Student: The target is the phage gp6-like head-tail connector protein: MIDLSTVKQHCNIEIDFTDDDNLLNIYMKMAAQYVSNVTRRNLYYSTEDEDYKNDPQSLLVDELIIGAMLQLIGHWYENREAINIGNAASEIPITTNMLLQPYIIYGV

The starting nanobody, numbered sequentially, is: QVQLVESGGGLVQAGGSLRLSCAASGRTFSSGVMAWFRQAPGKEREFVAAVSYDGSTKYADSVKGRFTISRDNAKNTVFLQMNSLKPEDTAVYYCAADRLPLDWSSEIGYDYWGQGTQVTVSS

A model of the two together, with the target as the first chain:
């Protein structure tokens, strides 16, 4: 599971600095939605989830998916002034797309 | 559709106890976080407690040692046992849930909310 301390460490934010916590929560939700949209899969965080077991289009959030999500969050956080005015999504890091490519469901 | 329904609120004297329940319909929270928030009249909604699927918990400082959050994964239900209640605990208590809130204490991290249940603690 990805947590706030890991996201802050990735973004070079002190753990006790909380002013951007709400923004980071928004970015986490955005990252999850982006990964789900690009891969055409539904994200799950545990193999114990009954919905996971029954979903043929499931994607377990493993270390590679976490890495992709952290890249997105870090990118958006570094460019947060641009995101506030609606420009940031056009410059997604190429590394993020490379991490996600093996998980994409094509044609079905 | 996901629905959260709170119950167990009421009037209690200071020092007393109440147990709140929140039943989630649907299965979206079996791997996520369920939480309680509260809002007193004229104040902003504030975090009370949260519990994740794996049993990890977080509490607001103002309720630590007095409140206990727990969940029944089989029934997709979260509970809040409130002991040693004080008049300042008077509020509408809201159940919240999400599959992955980054900050369990931030209301922005939760997409699903119940309608609330009133808790009133008389002095």
């Amino acid at each position: 599971m990805i947590d706030l301390s890991t996201v802050k460490q990735h973004c070079n934010i002190e753990i006790d600095f909380t002013d951007d916590d709400n923004l980071l929560n928004i970015y986490m939700k955005m990252a999850a939605q982006y990964v789900s949209n690009v891969t055409r899969r539904n994200l799950y965080y545990s193999t114990e989830d009954e919905d996971y077991k029954n979903d043929p289009q499931s994607l377990l959030v493993d270390e590679l998916i976490i890495g992709a999500m952290l890249q997105l969050i870090g990118h958006w956080y570094e460019n947060r002034e641009a995101i506030n005015i609606g420009n940031a999504a056009s410059e997604i890091p190429i590394t993020t797309n490379m991490l996600l490519q093996p998980y994409i469901i094509y044609g079905v | 559709q996901v629905q959260l329904v709170e119950s167990g609120g009421g009037l209690v004297q200071a020092g007393g106890s109440l147990r709140l329940s929140c039943a989630a319909s649907g299965r979206t929270f079996s791997s996520g976080v369920m939480a309680w928030f509260r809002q007193a009249p004229g104040k902003e909604r504030e975090f009370v407690a949260a519990v994740s699927y794996d049993g990890s918990t977080k509490y607001a400082d103002s309720v630590k040692g007095r409140f206990t959050i727990s969940r029944d994964n089989a029934k997709n239900t979260v509970f809040l046992q409130m002991n040693s209640l004080k008049p300042e605990d008077t509020a509408v208590y809201y159940c919240a849930a999400d599959r992955l809130p980054l900050d369990w204490s931030s209301e922005i991290g939760y997409d699903y909310w119940g309608q609330g249940t009133q808790v009133t603690v008389s002095s």

Every structure and binding effect here is computed, not measured.

The starting binder has no reliable pose, so no contacts to go by. What happens to binding with S52D/Y53F/L100F, in CDR2 and CDR3?

Tutor: It is predicted to improve, and this becomes the parent sequence. F100 rests on target M28, A32, L43 and Y45, F53 meets target M1, Y45 and S46, and D52 grazes M1. Aromatic rings plausibly suit these largely nonpolar surfaces, but no single mutation can take the credit.

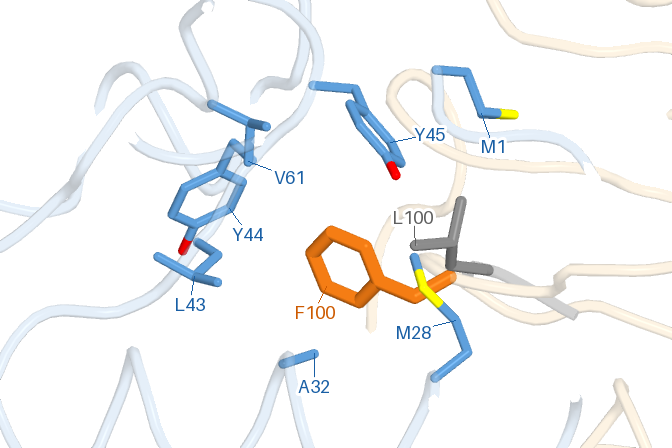
L100F near target M28, A32, L43 and Y45, with the old side chain gray, the new one orange and target residues blue. The close-ups each come from a single predicted structure, whose polar contacts are dashed; only those that persist from model to model count as bonds in the text.

Student: Binder L102, in CDR3, lies against target I2, D3, L4, V7, L24, N25 and M28. What does L102V do to affinity?

Tutor: It lowers predicted affinity sharply, leaving no dependable pose. Perhaps the shorter valine cannot fill this patch with the loop shaped as it is.

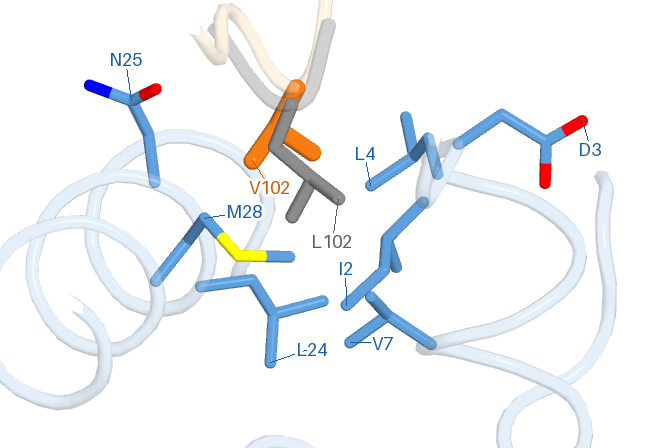
L102V with target I2, L4, V7, L24 and M28.

Student: In CDR1, binder S31 touches target S46 and hydrogen-bonds to D49 through side chain and backbone. True or false: S31G boosts affinity.

Tutor: False; predicted affinity stays about level, and we keep serine. Glycine retains the backbone bond, and a new bond from binder S30 to the backbone of target E50 may offset the lost contacts.

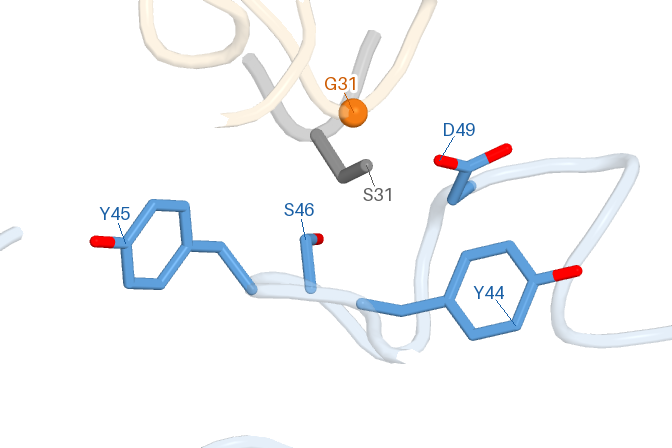
S31G beside target S46 and D49.

Student: Binder P101 has no steady contact, while L102 covers the patch around target L4 and M28. Is P101V/L102V worse than the parent sequence?

Tutor: No, it is predicted to be better, and both mutations carry forward. V101 only brushes the target, while V102 contacts target D3, L4, L24, N25 and M28, its backbone bonding to N25. Since L102V alone fares badly, replacing the rigid proline probably lets the loop seat valine.

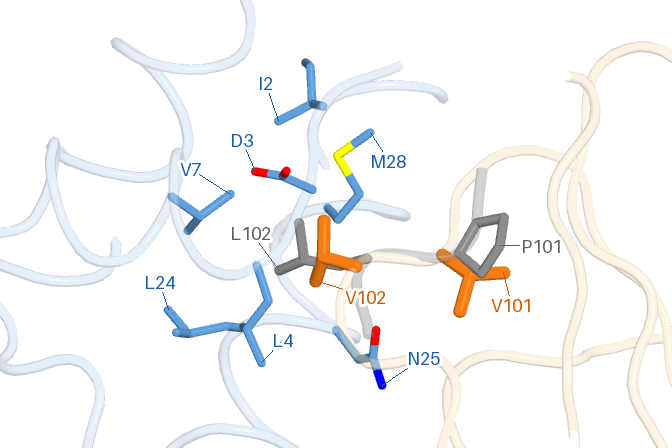
P101V/L102V with target L4, L24, N25 and M28.

Student: In CDR3, D98 forms a salt bridge with target K29, and G109 grazes target N25 and K29. Does D98S/G109S leave binding unchanged?

Tutor: No, predicted binding drops steeply, with no trustworthy pose. Losing the charge pair or crowding the glycine's position could each be responsible.

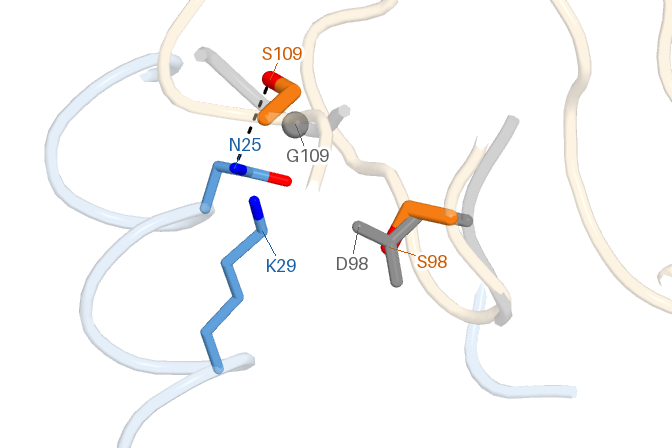
D98S/G109S near target N25 and K29.

Student: Binder G32, in CDR1, only skims target M1. What happens with G32H?

Tutor: Modelled binding gets weaker. Histidine finds no steady contact. Binder R99 gains a salt bridge to target D49, but binder T28 loses hydrogen bonds to target D51, and binder S31 leaves target Y45. The added bulk may displace CDR1.

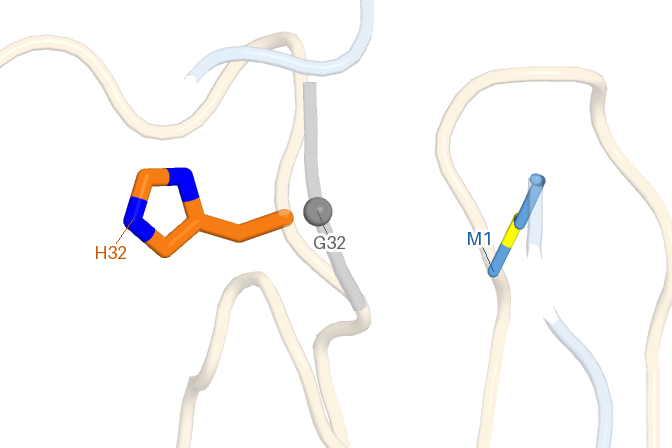
G32H beside target M1.

Student: Binder F100 sits on target M28, A32, L43 and Y45. What does F100W do to affinity?

Tutor: Nothing meaningful in the prediction, so phenylalanine stays. Tryptophan keeps those contacts and also reaches target K29 and V61. The site seems to accept a larger ring without rewarding it.

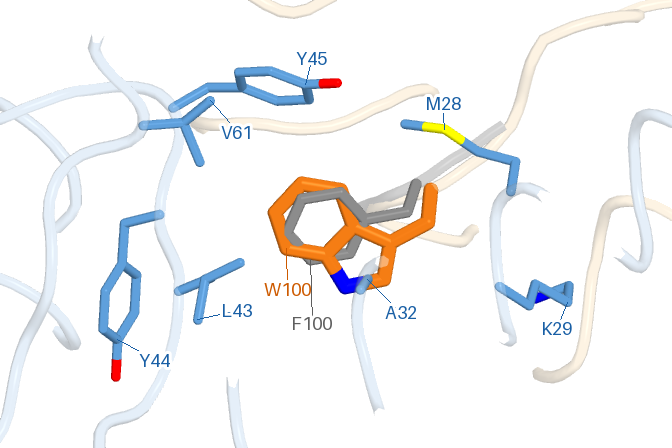
F100W among target M28, K29, A32, L43, Y45 and V61.

Student: Binder T28 hydrogen-bonds to target D49 and D51, and G109 lies lightly against target N25 and K29. True or false: T28N/G109K raises affinity.

Tutor: False; computed affinity falls a long way, and no convincing pose remains. Asparagine may fit the two aspartates poorly, or the new lysine may be repelled by target K29.

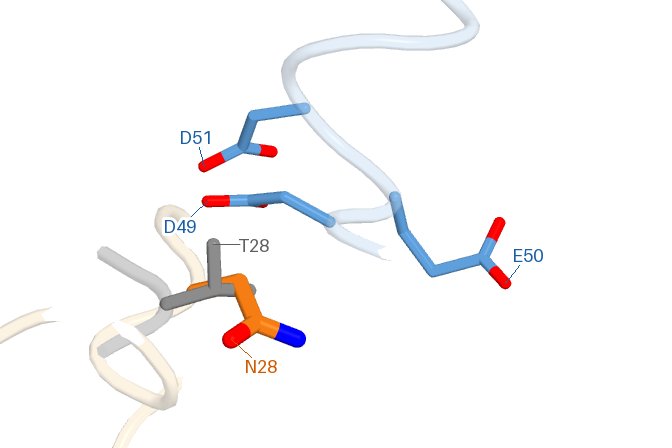
T28N near target D49, E50 and D51.

Student: Binder V102 occupies the patch around target L4 and M28, and S106, also in CDR3, hydrogen-bonds to target N22. Is V102N/S106D worse than the parent sequence?

Tutor: Yes, far worse by prediction, with no settled pose. A polar amide on a greasy patch is a likely cost, and aspartate may dislike the acidic stretch around target D21. Their effects can't be separated.

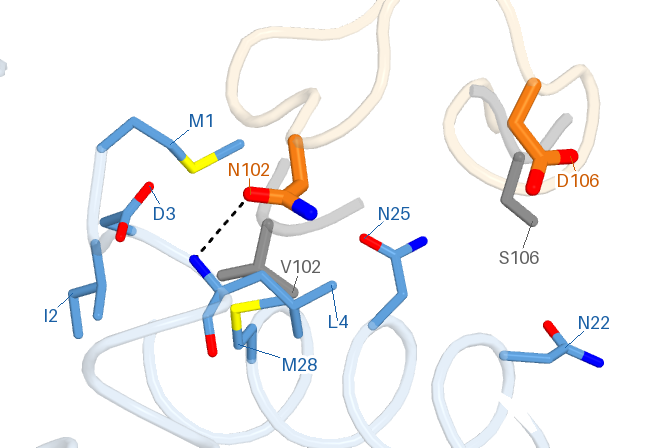
V102N/S106D with target L4, N22, N25 and M28.

Student: Binder V102 also bonds to target N25 through its backbone. Does V102W alone leave binding unchanged?

Tutor: No, predicted binding plunges and the pose becomes unreliable. Tryptophan is hydrophobic but probably too bulky here.

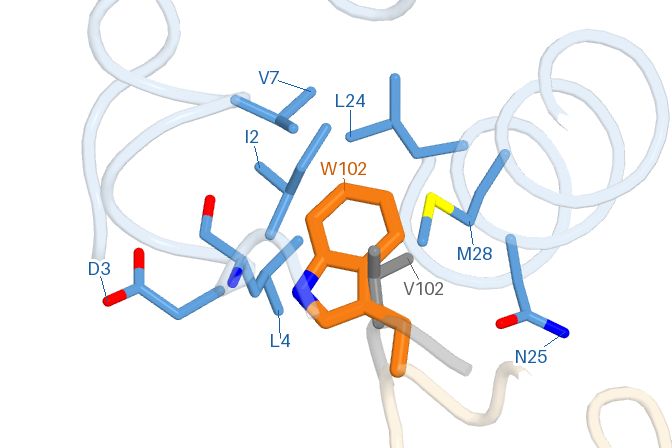
V102W with target L4, V7, L24, N25 and M28.

Student: R27 in CDR1 just brushes target D51, and I108 in CDR3 leans on target N22 and I26. What happens with R27K/I108T?

Tutor: Predicted binding improves, giving a new parent sequence. K27 remains peripheral, while T108 hydrogen-bonds to target N22 and N25 and, through its backbone, to K29. Binder T28 gains a bond to target D51's backbone, and binder D111 meets target K29. A hydroxyl between two asparagines looks helpful, though it isn't tested alone.

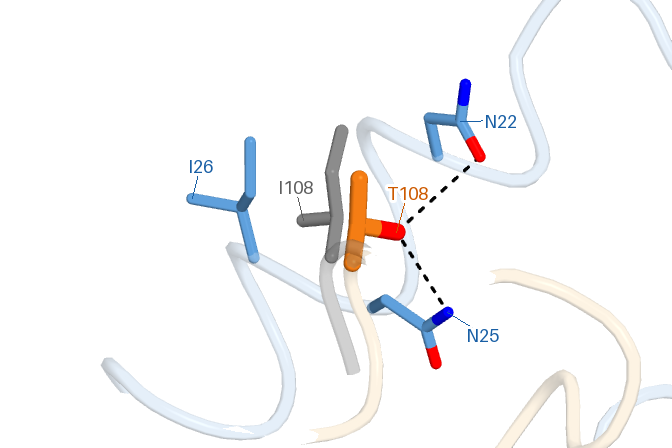
I108T beside target N22, N25 and I26.

Student: So binder T28 bonds to target D49 and D51, and T108 to target N22, N25 and K29. What does T28N/T108Y do to affinity?

Tutor: It lowers it greatly in the model. N28 touches target D49 but keeps only a backbone bond to D51, and Y108 merely rests on target N22. Binder S31 also loses its backbone bond to target D49. Threonine's short reach likely suits both hydrogen-bond networks.

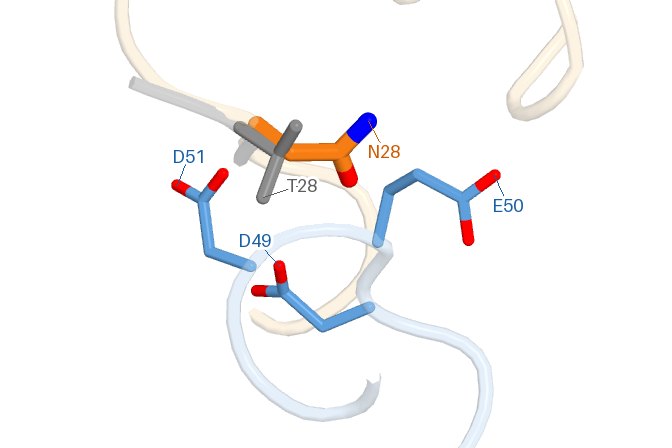
T28N with target D49, E50 and D51.

Student: Binder D98 pairs with target K29, F100 covers the patch around target A32, and T108 bonds to target N22 and N25. True or false: D98N/F100L/T108I boosts affinity.

Tutor: False; expected affinity falls heavily, and no credible pose emerges. A charge, an aromatic ring and a hydroxyl go together, and any of those losses could matter.

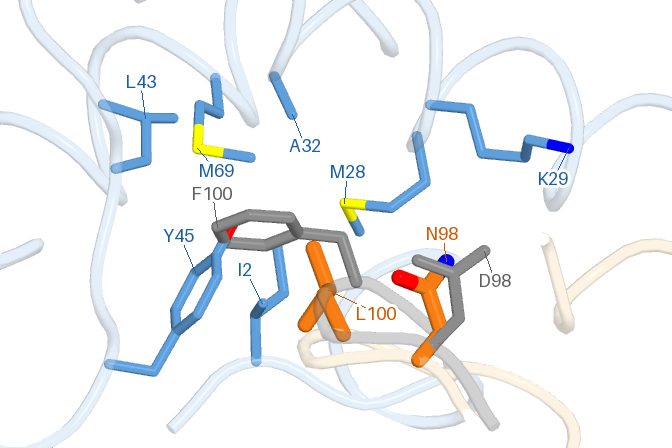
D98N/F100L near target M28, K29, A32, L43 and Y45.

Student: D103, in CDR3, touches target L4, sits close to target D21 and bonds to N25 through its backbone. Is D103S worse than the parent sequence?

Tutor: No, it is predicted to be better, and we keep it. Serine preserves the contacts with target L4 and N25 and hydrogen-bonds to D21. Repulsion between two negative charges apparently gives way to a favorable pairing.

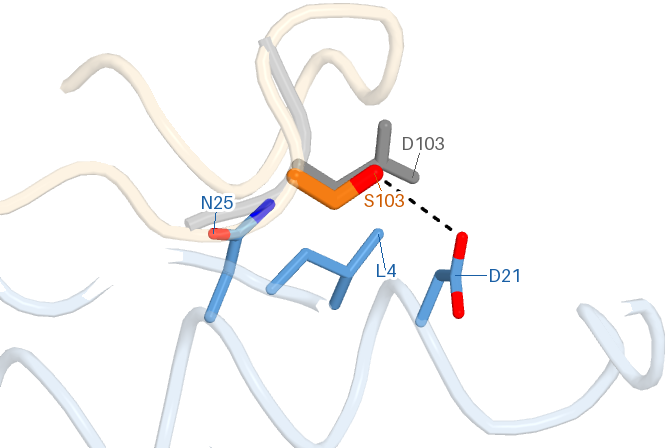
D103S with target L4, D21 and N25.

Student: Binder F53 contacts target M1, Y45 and S46, and D98 still pairs with target K29. Does F53Y/D98S leave binding unchanged?

Tutor: No, predicted binding goes down. Y53 bonds to target M1's backbone but leaves S46, while S98 has no steady contact. The missing salt bridge is a plausible cause, though tyrosine may contribute.

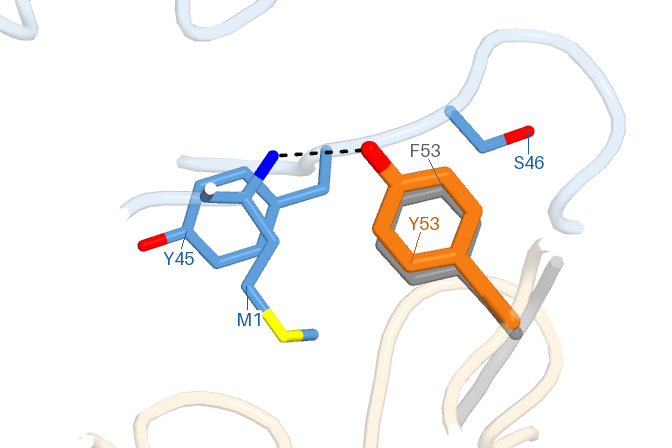
F53Y beside target M1, Y45 and S46.

Student: Back to binder F100, on target M28, A32, L43 and Y45. What happens with F100Y?

Tutor: Computed binding gets weaker, even though tyrosine keeps those contacts and hydrogen-bonds to target L43's backbone. Binder D52 loses touch with target M1. Since tryptophan is tolerated, size alone seems an unlikely cause; burying the hydroxyl may cost more than its bond repays.

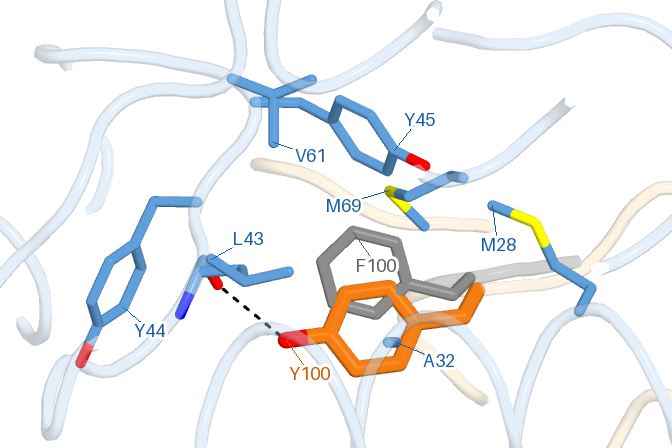
F100Y among target M28, A32, L43 and Y45.

Student: Binder T28 bonds to target D49 and D51, while S31 bonds to D49 and touches target Y45 and S46. What does T28H/S31R do to affinity?

Tutor: It cuts predicted affinity severely, leaving no reliable pose. Arginine might seem a match for this acidic loop, but both new side chains are larger and may not fit where CDR1 lies so close.

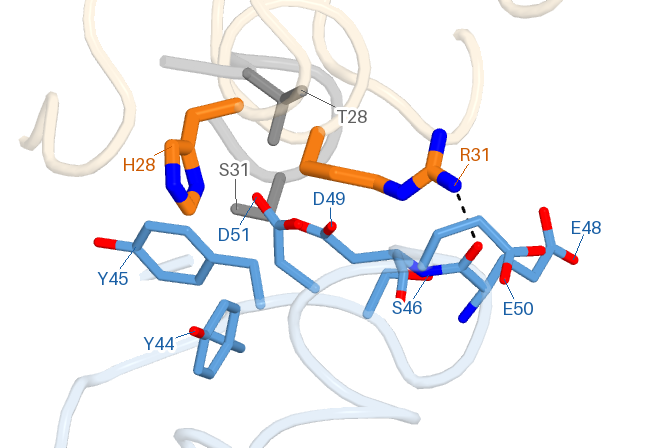
T28H/S31R near target Y45, S46, D49 and D51.

Student: In CDR3, R99 touches target Y44 and forms salt bridges with D49 and D51. Binder V102 contacts target L4 and M28, and T108 bonds to target N22, N25 and K29. True or false: R99Y/V102I/T108V boosts affinity.

Tutor: False; predicted affinity drops a great deal. I102 touches more of the target, including I2, V7 and L24, but Y99 only grazes the aspartates and V108 loses threonine's hydrogen bonds. The polar losses probably outweigh any packing gain.

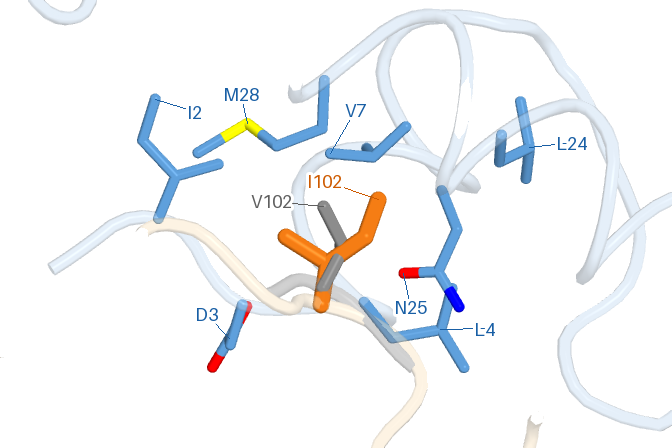
V102I with target I2, L4, V7, L24 and M28.

Student: Which design comes out best?

Tutor: The one carrying R27K/S52D/Y53F/L100F/P101V/L102V/D103S/I108T. It has a confidently modelled interface and is predicted to bind far better than the start: QVQLVESGGGLVQAGGSLRLSCAASGKTFSSGVMAWFRQAPGKEREFVAAVDFDGSTKYADSVKGRFTISRDNAKNTVFLQMNSLKPEDTAVYYCAADRFVVSWSSETGYDYWGQGTQVTVSS

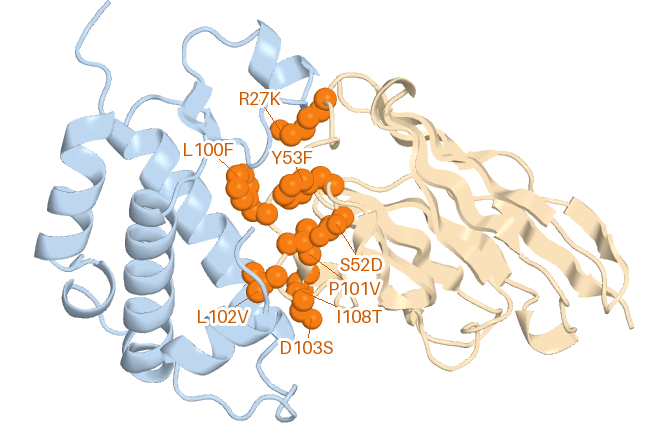
The final complex, with the target pale blue, the binder pale orange and side chains that differ from the start as orange spheres.

Student: What does this target want from a binder?

Tutor: The predictions favor nonpolar contacts surrounded by well-matched polar ones. Binder position 100 suits phenylalanine or tryptophan, against target M28, A32, L43 and Y45. Position 102 suits a modest aliphatic side chain on target L4 and M28, with valine favored only once binder P101 is replaced. Binder F53 covers target M1 and Y45.

Small hydroxyl side chains are favored at binder 28 for target D49 and D51, at 103 for target D21, and at 106 and 108 for target N22. Binder D98 and D111 complement target K29, and binder R99 complements target D49 and D51. Much of this polar evidence comes from combined mutations, so individual contributions are uncertain.

The predictions disfavor histidine at binder 32, tyrosine at 100, tryptophan at 102, a negative charge facing target D21, and combinations that strip away salt bridges or threonine's hydrogen bonds.